# Mutating a nanobody against Saprospira LptC

The target was LptC from Saprospira, the periplasmic protein of the lipopolysaccharide export ABC transporter. All structures and binding changes here came from a computational model's assessment of predicted interfaces, and none was measured.

Target sequence: MKYPLFLGLLLLFCACENSMQDVKRFEGMANSSVEEATEVEMLYSDSAVVRMRLQAPLMQEDRDEKEPKRIFPDGVEVEFYGRDKQISSQLTALYAEYSEKKRFIVLQDSVVIHNSQGEQLETEELFWDERKNEIYSDKFVKVTTPTEVMQGYGFRSDIEFKNWEIDSLSGIFESSSLLKNPEF

Starting nanobody: QVQLVESGGGLAKPGGSLRLSCVATGTSFVSINMGWYRQAPGKDRELVAEIALDGSTDYADSVKGRFTISRDDAKNAVYLQMSDLKSEDTAVYYCNIFALEYVGGRSHLSDYWGQGTRVTVSS

Predicted complex (target, then binder):
């Protein structure tokens, strides 16, 4: 009784459908000039001081295009450092695309940016225009501060997440209010 | 897919004017930056003018004060008004549309180029 059941499980594993799908994906990827890199880490330094660190599990780049695009299909994590060598803000997203020539980034799916003042933005999609040093979204956004949660549509900020605005504010709520006013 | 239709090139005399037009057609896209580049024989392609979604502009030094870029988002069109044309403006002019496309449930950055339109300035 134990041996027949064990053999039946092994036969089910040996009939993997994933191998056929993997072959198709591999052929598609191998049939292009697209290059992949895994476990990507990029450091930007100014005067020997690290200012930015980007990490991604996977990066794809098309080498045949005159204006190549970098794709991060498995997400990104970005740390920005202040002049004091401490992290000033952090950004995460589950997907990103970057145009180097246009100096423009789109970040999508569970986009979060958090600054050193305890403020956090959450949205579905965020644009980063490097030329203007701006970030913005046209989607629903939630900004959490130490005292408030603000919600609305549309968002604009500098890249340091210091001066920001929600375009169409739809709600303001207290953040964890119970211990914030201990005085009478 | 986004398709570009360019028009307005041709022959001009020095001091003359031309107006280039480029219309982007397609579904499920937004034009972020729209612009014009040019390439003269034996030279690299160079930016002539670019206009961002917020209306801010960037011009090559060689065309400042002579060329004006504009956009019409209702038509997905970009225009280059070229005035006081000089012989050094002779080139093939390429429309460029930097777009956000919605494909497969996700937004993607895409860069589209026109086929080029020739501008010749000669006496």
């Amino acid at each position: 009784m134990k041996y027949p059941l064990f053999l039946g499980l092994l036969l089910l594993f040996c009939a993997c459908e994933n191998s056929m799908q993997d072959v198709k994906r591999f052929e598609g990827m191998a049939n292009s000039s697209v290059e992949e890199a895994t476990e990507v880490e990029m450091l930007y330094s100014d005067s020997a001081v690290v200012r930015m660190r980007l990490q991604a599990p996977l990066m794809q780049e098309d080498r045949d295009e005159k204006e190549p695009k970098r794709i991060f299909p498995d997400g990104v994590e970005v740390e920005f450092y202040g002049r004091d060598k401490q992290i000033s803000s952090q950004l995460t997203a589950l997907y990103a695309e970057y145009s180097e020539k246009k100096r423009f980034i789109v970040l999508q799916d569970s986009v979060v940016i958090h600054n050193s003042q305890g403020e956090q933005l959450e949205t579905e999609e965020l644009f980063w225009d490097e030329r203007k040093n701006e970030i913005y979204s046209d989607k629903f956004v939630k900004v959490t501060t130490p005292t408030e949660v603000m919600q609305g549509y549309g968002f604009r900020s500098d890249i340091e997440f210091k001066n920001w605005e929600i375009d169409s504010l739809s709600g303001i709520f207290e953040s964890s209010s119970l211990l914030k006013n201990p005085e009478f | 897919q986004v398709q570009l239709v360019e028009s307005g090139g041709g022959l001009a005399k020095p001091g003359g004017s031309l107006r280039l037009s480029c219309v982007a057609t397609g579904t499920s896209f937004v034009s972020i930056n729209m612009g014009w580049y040019r390439q003269a024989p034996g030279k690299d392609r160079e930016l002539v003018a670019e206009i961002a979604l917020d209306g801010s502009t960037d011009y090559a030094d060689s065309v400042k004060g002579r060329f004006t870029i504009s956009r019409d988002d209702a038509k997905n069109a970009v225009y280059l008004q070229m005035s006081d044309l000089k012989s050094e403006d002779t080139a093939v002019y390429y429309c460029n549309i930097f777009a956000l496309e919605y494909v497969g449930g996700r937004s993607h950055l895409s860069d589209y180029w026109g086929q080029g339109t020739r501008v010749t300035v000669s006496s």

Numbering is sequential along each chain rather than by an antibody scheme.

The 123-residue starting design lay mainly against the target's strands. From CDR3, Phe98, Leu100 and Leu109 covered a patch that included target Phe104, Val106 and Phe127, while Ser107 and His108 made hydrogen bonds nearby. From CDR2, Glu50 and Asp54 formed salt bridges with target Lys102, Arg131 and Lys132.

Each candidate was built from and compared with the incumbent, the best design up to that point. Mutations always refer to the binder.

## Candidate 1: E50R, L100D, R106I

Glu50 paired with target Lys102 and Arg131, and Leu100 rested on target Phe127. Arg106 lay against target Tyr95 and formed a salt bridge with target Asp109. For this variant, expected binding was far weaker than the incumbent's.

No reliable pose emerged. Reversing a charge beside two basic residues, putting an acid against an aromatic ring and removing a salt bridge were all plausible, inseparable causes.

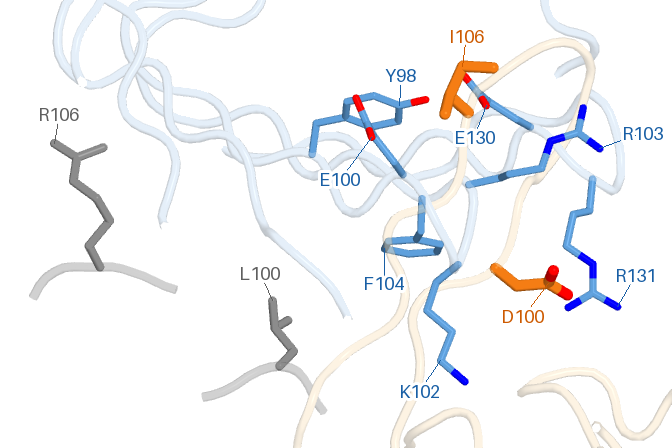
R106I and L100D overlaid on the starting pose near target Lys102, Phe104 and Arg131, with old side chains gray, new ones orange and target residues blue. Each close-up shows one of several predicted models, with close polar atoms joined by dashes; the discussion ignores those that don't recur across predictions.

## Candidate 2: F98V

Phe98 in CDR3 sat against target Ser99, Lys102 and Phe104. The binder with F98V was predicted to underperform the incumbent by a wide margin.

It could not be placed with confidence. Valine is also hydrophobic, but was probably too short to fill the ring's space.

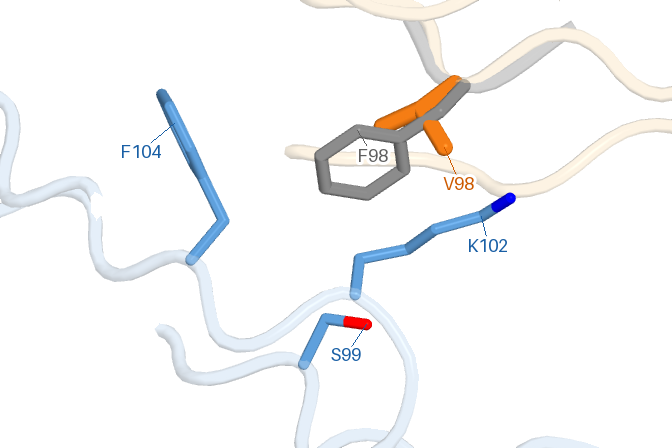
F98V overlaid on the starting pose beside target Ser99, Lys102 and Phe104.

## Candidate 3: L109R

Leu109 in CDR3 nestled against target Glu97, Phe104 and Val106, its backbone hydrogen-bonding to target Lys69 and Glu97. What followed from L109R was a severe impairment of modelled binding.

The binding mode became uncertain. A long, charged side chain likely fitted poorly against the nonpolar phenylalanine and valine.

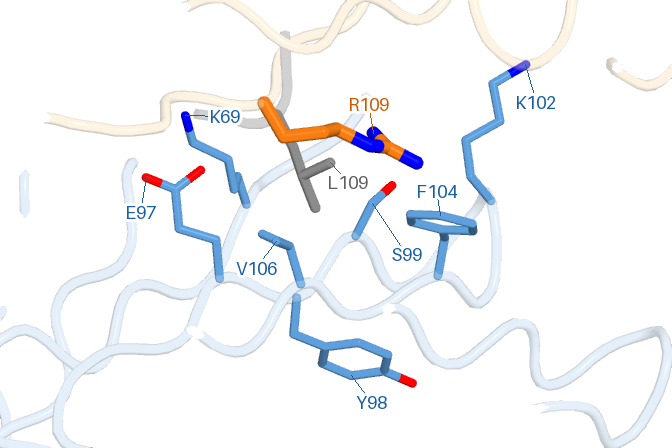
L109R overlaid on the starting pose among target Lys69, Glu97, Phe104 and Val106.

## Candidate 4: S56W

Ser56 in CDR2 hydrogen-bonded to target Lys132. Predicted affinity following S56W turned out about the same, and serine was kept.

The tryptophan leaned on target Arg131. Aromatic rings sit well against arginine, and this contact may have offset the lost hydrogen bond.

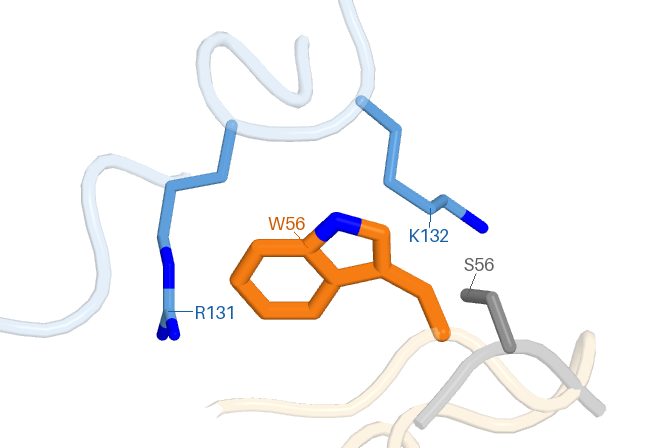
S56W beside target Arg131 and Lys132.

## Candidate 5: N96Y

Asn96, at the base of CDR3, hydrogen-bonded to target Lys102. The predicted outcome of N96Y was a large loss of affinity.

No dependable pose was found. In this background, the bulky replacement may have left the lysine without enough polar partners.

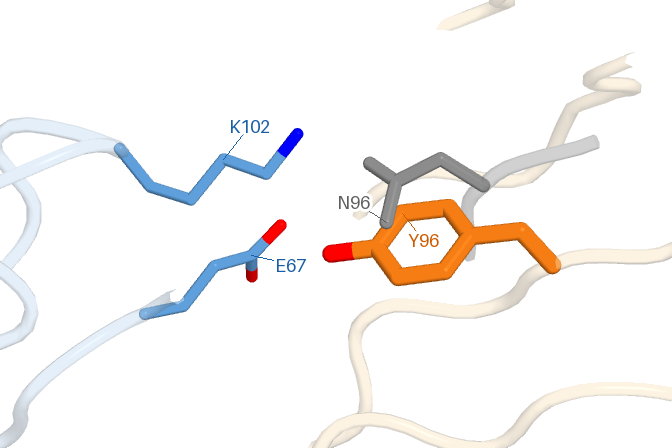
N96Y near target Glu67 and Lys102.

## Candidate 6: S107A

Ser107 in CDR3 hydrogen-bonded to target Glu125 and, through its backbone, to target Gln108. For the S107A variant, expected binding was stronger, and it became the incumbent.

Alanine kept the backbone bond, while framework Trp113 left target Glu67. Binder Tyr102 now both hydrogen-bonded to and lay against target Glu125, and probably made a better partner than serine by adding surface contact.

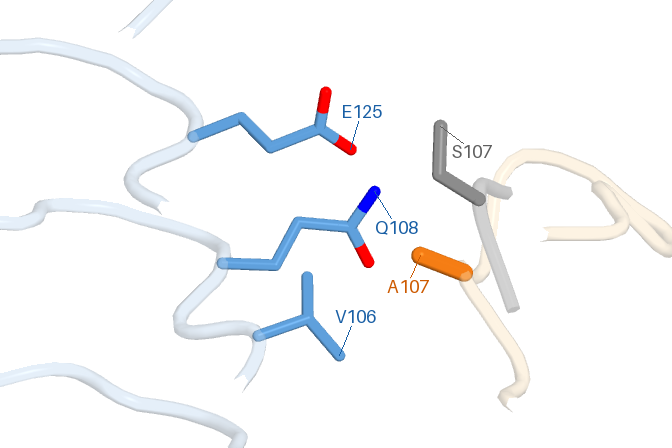
S107A with target Val106, Gln108 and Glu125.

## Candidate 7: L53R

Leu53 in CDR2 had no consistent contact with the target. The binder with L53R was predicted to bind less well than the incumbent.

The nanobody adopted another pose, with Arg53 just grazing target Thr147. The contacts did not explain the move.

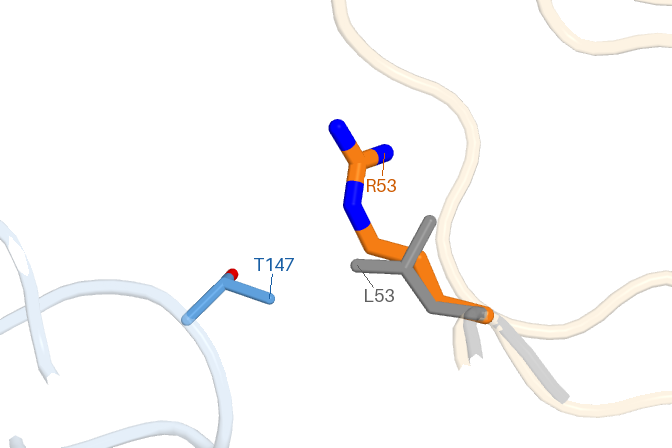
Old and new side chains of L53R superposed near target Thr147.

## Candidate 8: N33D, L53R, N96Y

Asn33 in CDR1 only brushed target Arg131, Leu53 had no regular partner, and Asn96 hydrogen-bonded to target Lys102. What followed was an enhancement of modelled binding, and all three mutations joined S107A in the incumbent.

Asp33 lay against target Lys102 and formed salt bridges with it and target Arg131. Arg53 paired with target Asp138, while Tyr96 hardly reached the lysine. L53R and N96Y had each fared poorly alone, so Asp33 may have steadied the pose and replaced Asn96 as the lysine's partner. However, N33D was never tested by itself, and the gain belonged to the set.

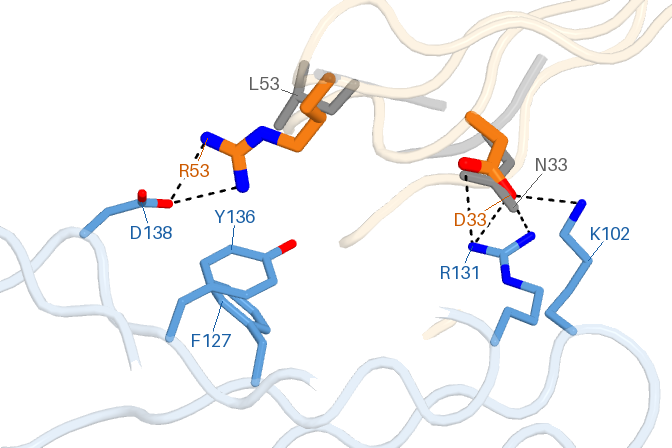
N33D and L53R with target Lys102, Arg131 and Asp138.

## Candidate 9: D58Y, A107S, H108T

Asp58 in CDR2 made no lasting contact, and the Ala107 backbone bonded to target Gln108. His108 rested on target Glu97 and hydrogen-bonded to it and target Tyr95. Predicted affinity following these mutations turned out lower.

Tyr58 found no partner, and Ser107 regained its bond to target Glu125. Thr108 still touched target Glu97 but made neither hydrogen bond, and binder Arg106 lost one to target Gln108. Threonine's short reach and the reversal of S107A could both have contributed.

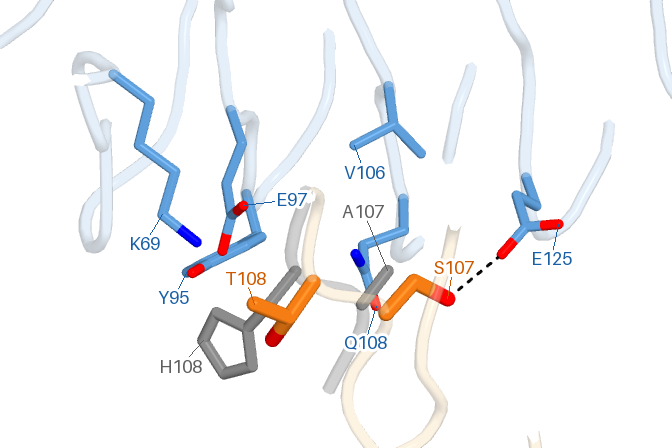
A107S and H108T near target Tyr95, Glu97, Gln108 and Glu125.

## Candidate 10: G105Y

Gly105 in CDR3 made a backbone hydrogen bond to target Gln108. The predicted outcome of G105Y was a steep loss of affinity.

The binder shifted to a different pose, where Tyr105 only skimmed target Glu41. The original loop shape may have needed glycine's flexibility or small size.

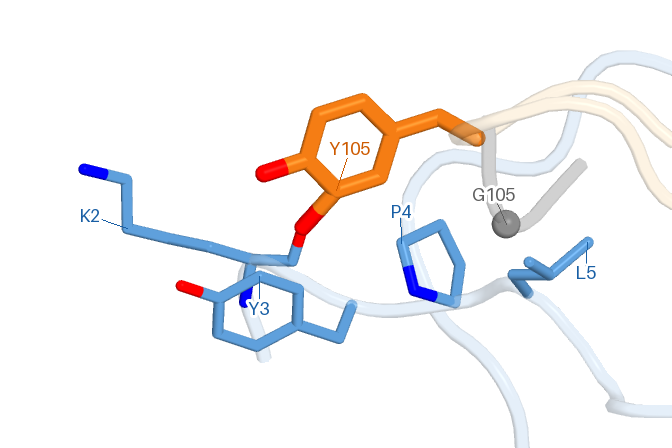
Old and new side chains of G105Y superposed near target Lys2, Tyr3, Pro4 and Leu5.

## Candidate 11: R106L

Arg106 in CDR3 lay against target Tyr95 and hydrogen-bonded to target Gln108. For the R106L variant, expected binding was much weaker than the incumbent's.

No convincing pose formed, echoing the candidate that carried isoleucine here. The site seemed to need arginine's combination of a long chain and a charged tip.

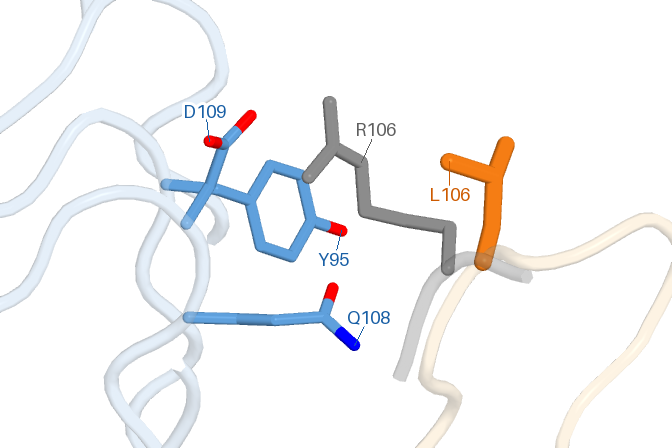
R106L overlaid on the earlier pose with target Tyr95, Gln108 and Asp109.

## Candidate 12: I32Q, Y102W, A107Y

Ile32 in CDR1 contacted target Phe104, Tyr102 engaged target Glu125, and the Ala107 backbone bonded to target Gln108. The binder with these mutations was predicted to underperform the incumbent.

Gln32 hydrogen-bonded to target Tyr136 instead, and Trp102 had no stable contact. Tyr107 kept the backbone bond and pressed against target Glu125, but binder Gly105 and Arg106 both lost their bonds to target Gln108. Two larger rings may have crowded the loop, though the lost Ile32 contact could also have mattered.

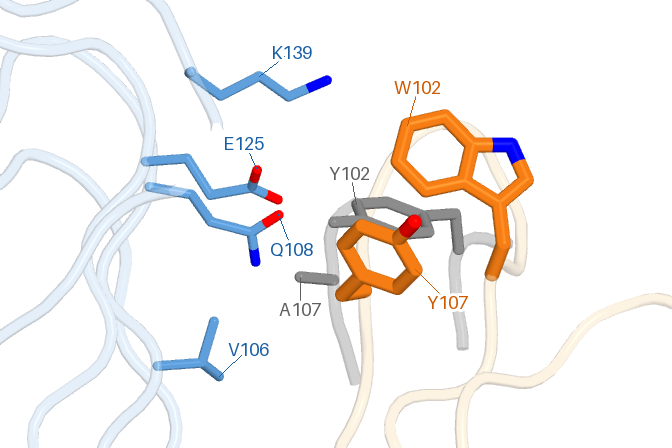
A107Y and Y102W near target Val106, Gln108 and Glu125.

## Candidate 13: L100V

Leu100 in CDR3 touched target Val106 and Phe127. What followed from L100V was improved modelled binding, and the mutation was carried into the incumbent.

Val100 kept only the contact with target Phe127, but other residues gained. Binder Asp54 settled against target Lys132, Leu109 reached target Ser99, and the Ala107 backbone bonded to target Tyr95. A smaller side chain that was still nonpolar probably let the loop seat more closely.

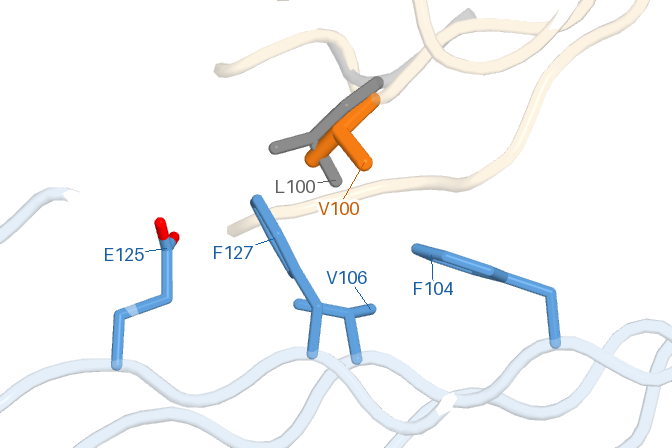
L100V among target Phe104, Val106, Glu125 and Phe127.

## Candidate 14: V30P, H108E, L109F

Val30 in CDR1 lightly touched target Asp138, and His108 hydrogen-bonded to target Glu97. Leu109 contacted target Glu97, Tyr98, Ser99, Phe104 and Val106. Predicted affinity following these mutations turned out far lower.

The binder relocated, with Glu108 against target Leu43, Phe109 along target Met42 to Ser45, and Pro30 unengaged. At the original site, Glu108 might have repelled target Glu97, or Phe109 might have been too large.

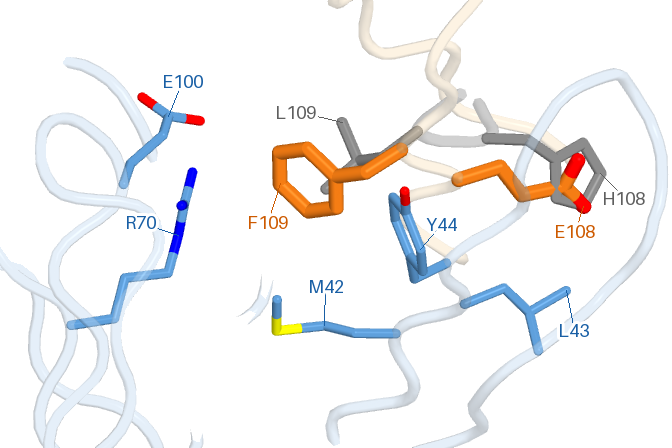
Old and new side chains of L109F and H108E superposed near target Met42, Leu43 and Tyr44.

## Candidate 15: L109H

Leu109 spanned target Glu97 to Ser99 and reached target Phe104 and Val106. The predicted outcome of L109H was a loss of affinity.

His109 kept the backbone bonds to target Lys69 and Glu97 and added hydrogen bonds to the backbone of target Tyr98 and Ser99. However, it left target Phe104 and Val106, and binder Ala107 and Asp54 also lost contacts. The new polar bonds apparently did not repay leucine's hydrophobic fit.

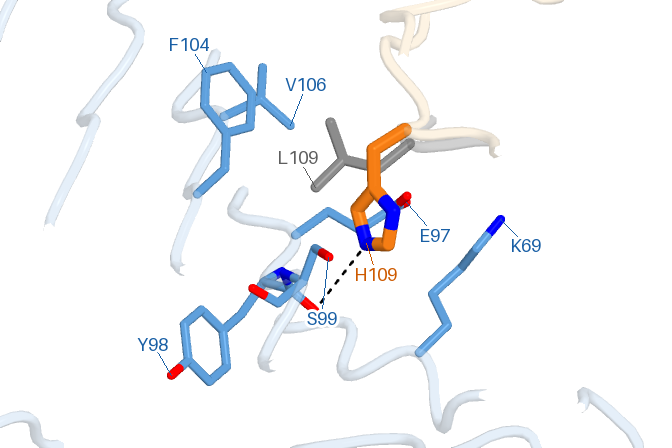
L109H with target Lys69, Glu97, Tyr98, Ser99, Phe104 and Val106.

## Candidate 16: Y102G

Tyr102 in CDR3 lay against and hydrogen-bonded to target Glu125. For the Y102G variant, expected binding was weaker than the incumbent's.

Glycine made no persistent contact. Binder Arg106 regained its salt bridge to target Asp109, but the Gly105 and Leu109 backbones lost bonds to target Gln108 and Lys69, respectively. The tyrosine likely helped brace the loop as well as hold the glutamate.

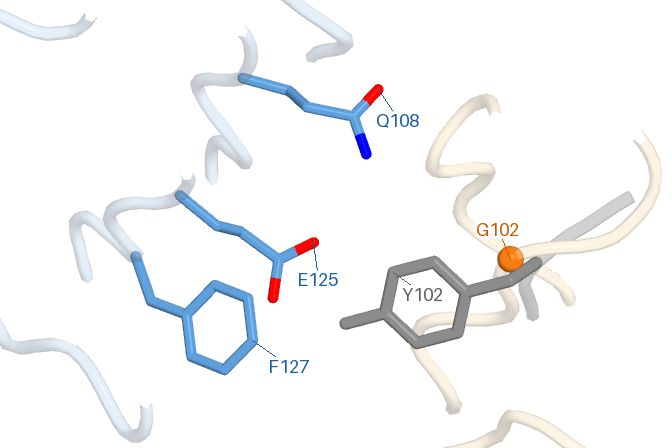
Y102G near target Gln108, Glu125 and Phe127.

## Candidate 17: D111T

Asp111 in CDR3 sat close to the like charge of target Glu67. The binder with D111T was predicted to roughly match the incumbent, which was retained.

Thr111 hydrogen-bonded to target Glu67, while the Ala107 backbone lost its bond to target Tyr95. These changes may have cancelled, or the repulsion may have cost little.

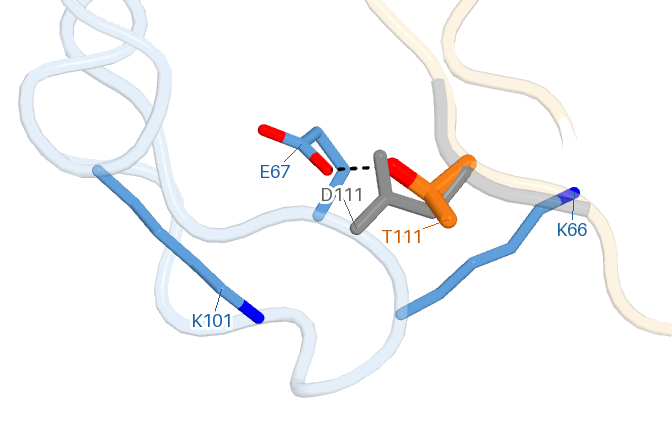
D111T near target Lys66, Glu67 and Lys101.

## The final design

The best design overall was candidate 13, carrying N33D, L53R, N96Y, L100V and S107A. It was predicted to bind far better than the starting nanobody, with a confidently modelled interface.

Final sequence: QVQLVESGGGLAKPGGSLRLSCVATGTSFVSIDMGWYRQAPGKDRELVAEIARDGSTDYADSVKGRFTISRDDAKNAVYLQMSDLKSEDTAVYYCYIFAVEYVGGRAHLSDYWGQGTRVTVSS

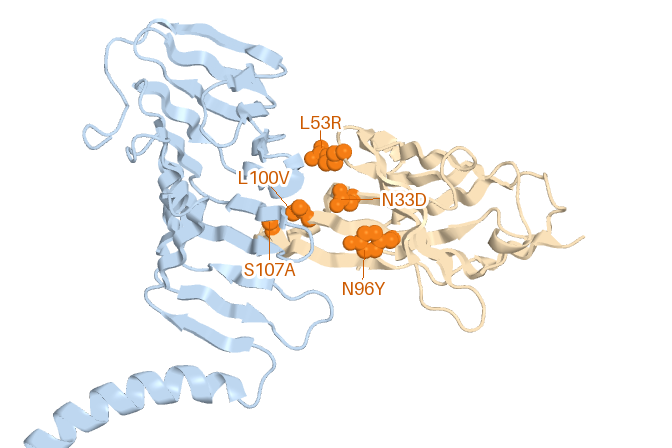
The final complex, with the target pale blue, the binder pale orange and side chains differing from the start as orange spheres.

## What this target wants

The predictions favored a closely fitted nonpolar core over target Phe104, Val106 and Phe127. On the binder, that meant a large ring at 98, leucine at 109 and a compact valine at 100, with Ile32 alongside. Shrinking Phe98 or making position 109 polar or charged lowered predicted affinity.

Along target Tyr95, Glu97, Gln108 and Glu125, the predictions favored backbone hydrogen bonds from CDR3, with small residues at binder positions 105 and 107, tyrosine at 102 and arginine at 106. Histidine also seemed preferable at 108, although it was only changed in combinations. Bulk at 105, a purely nonpolar chain at 106 and removal of the ring at 102 were disfavored.

Around this core, the best predicted design matched charges: binder Asp33, Glu50 and Asp54 faced target Lys102, Arg131 and Lys132, and binder Arg53 met target Asp138. Arg53 and Tyr96 were favored only when introduced together with Asp33, while the substitutions tried at 56 and 111 made little predicted difference.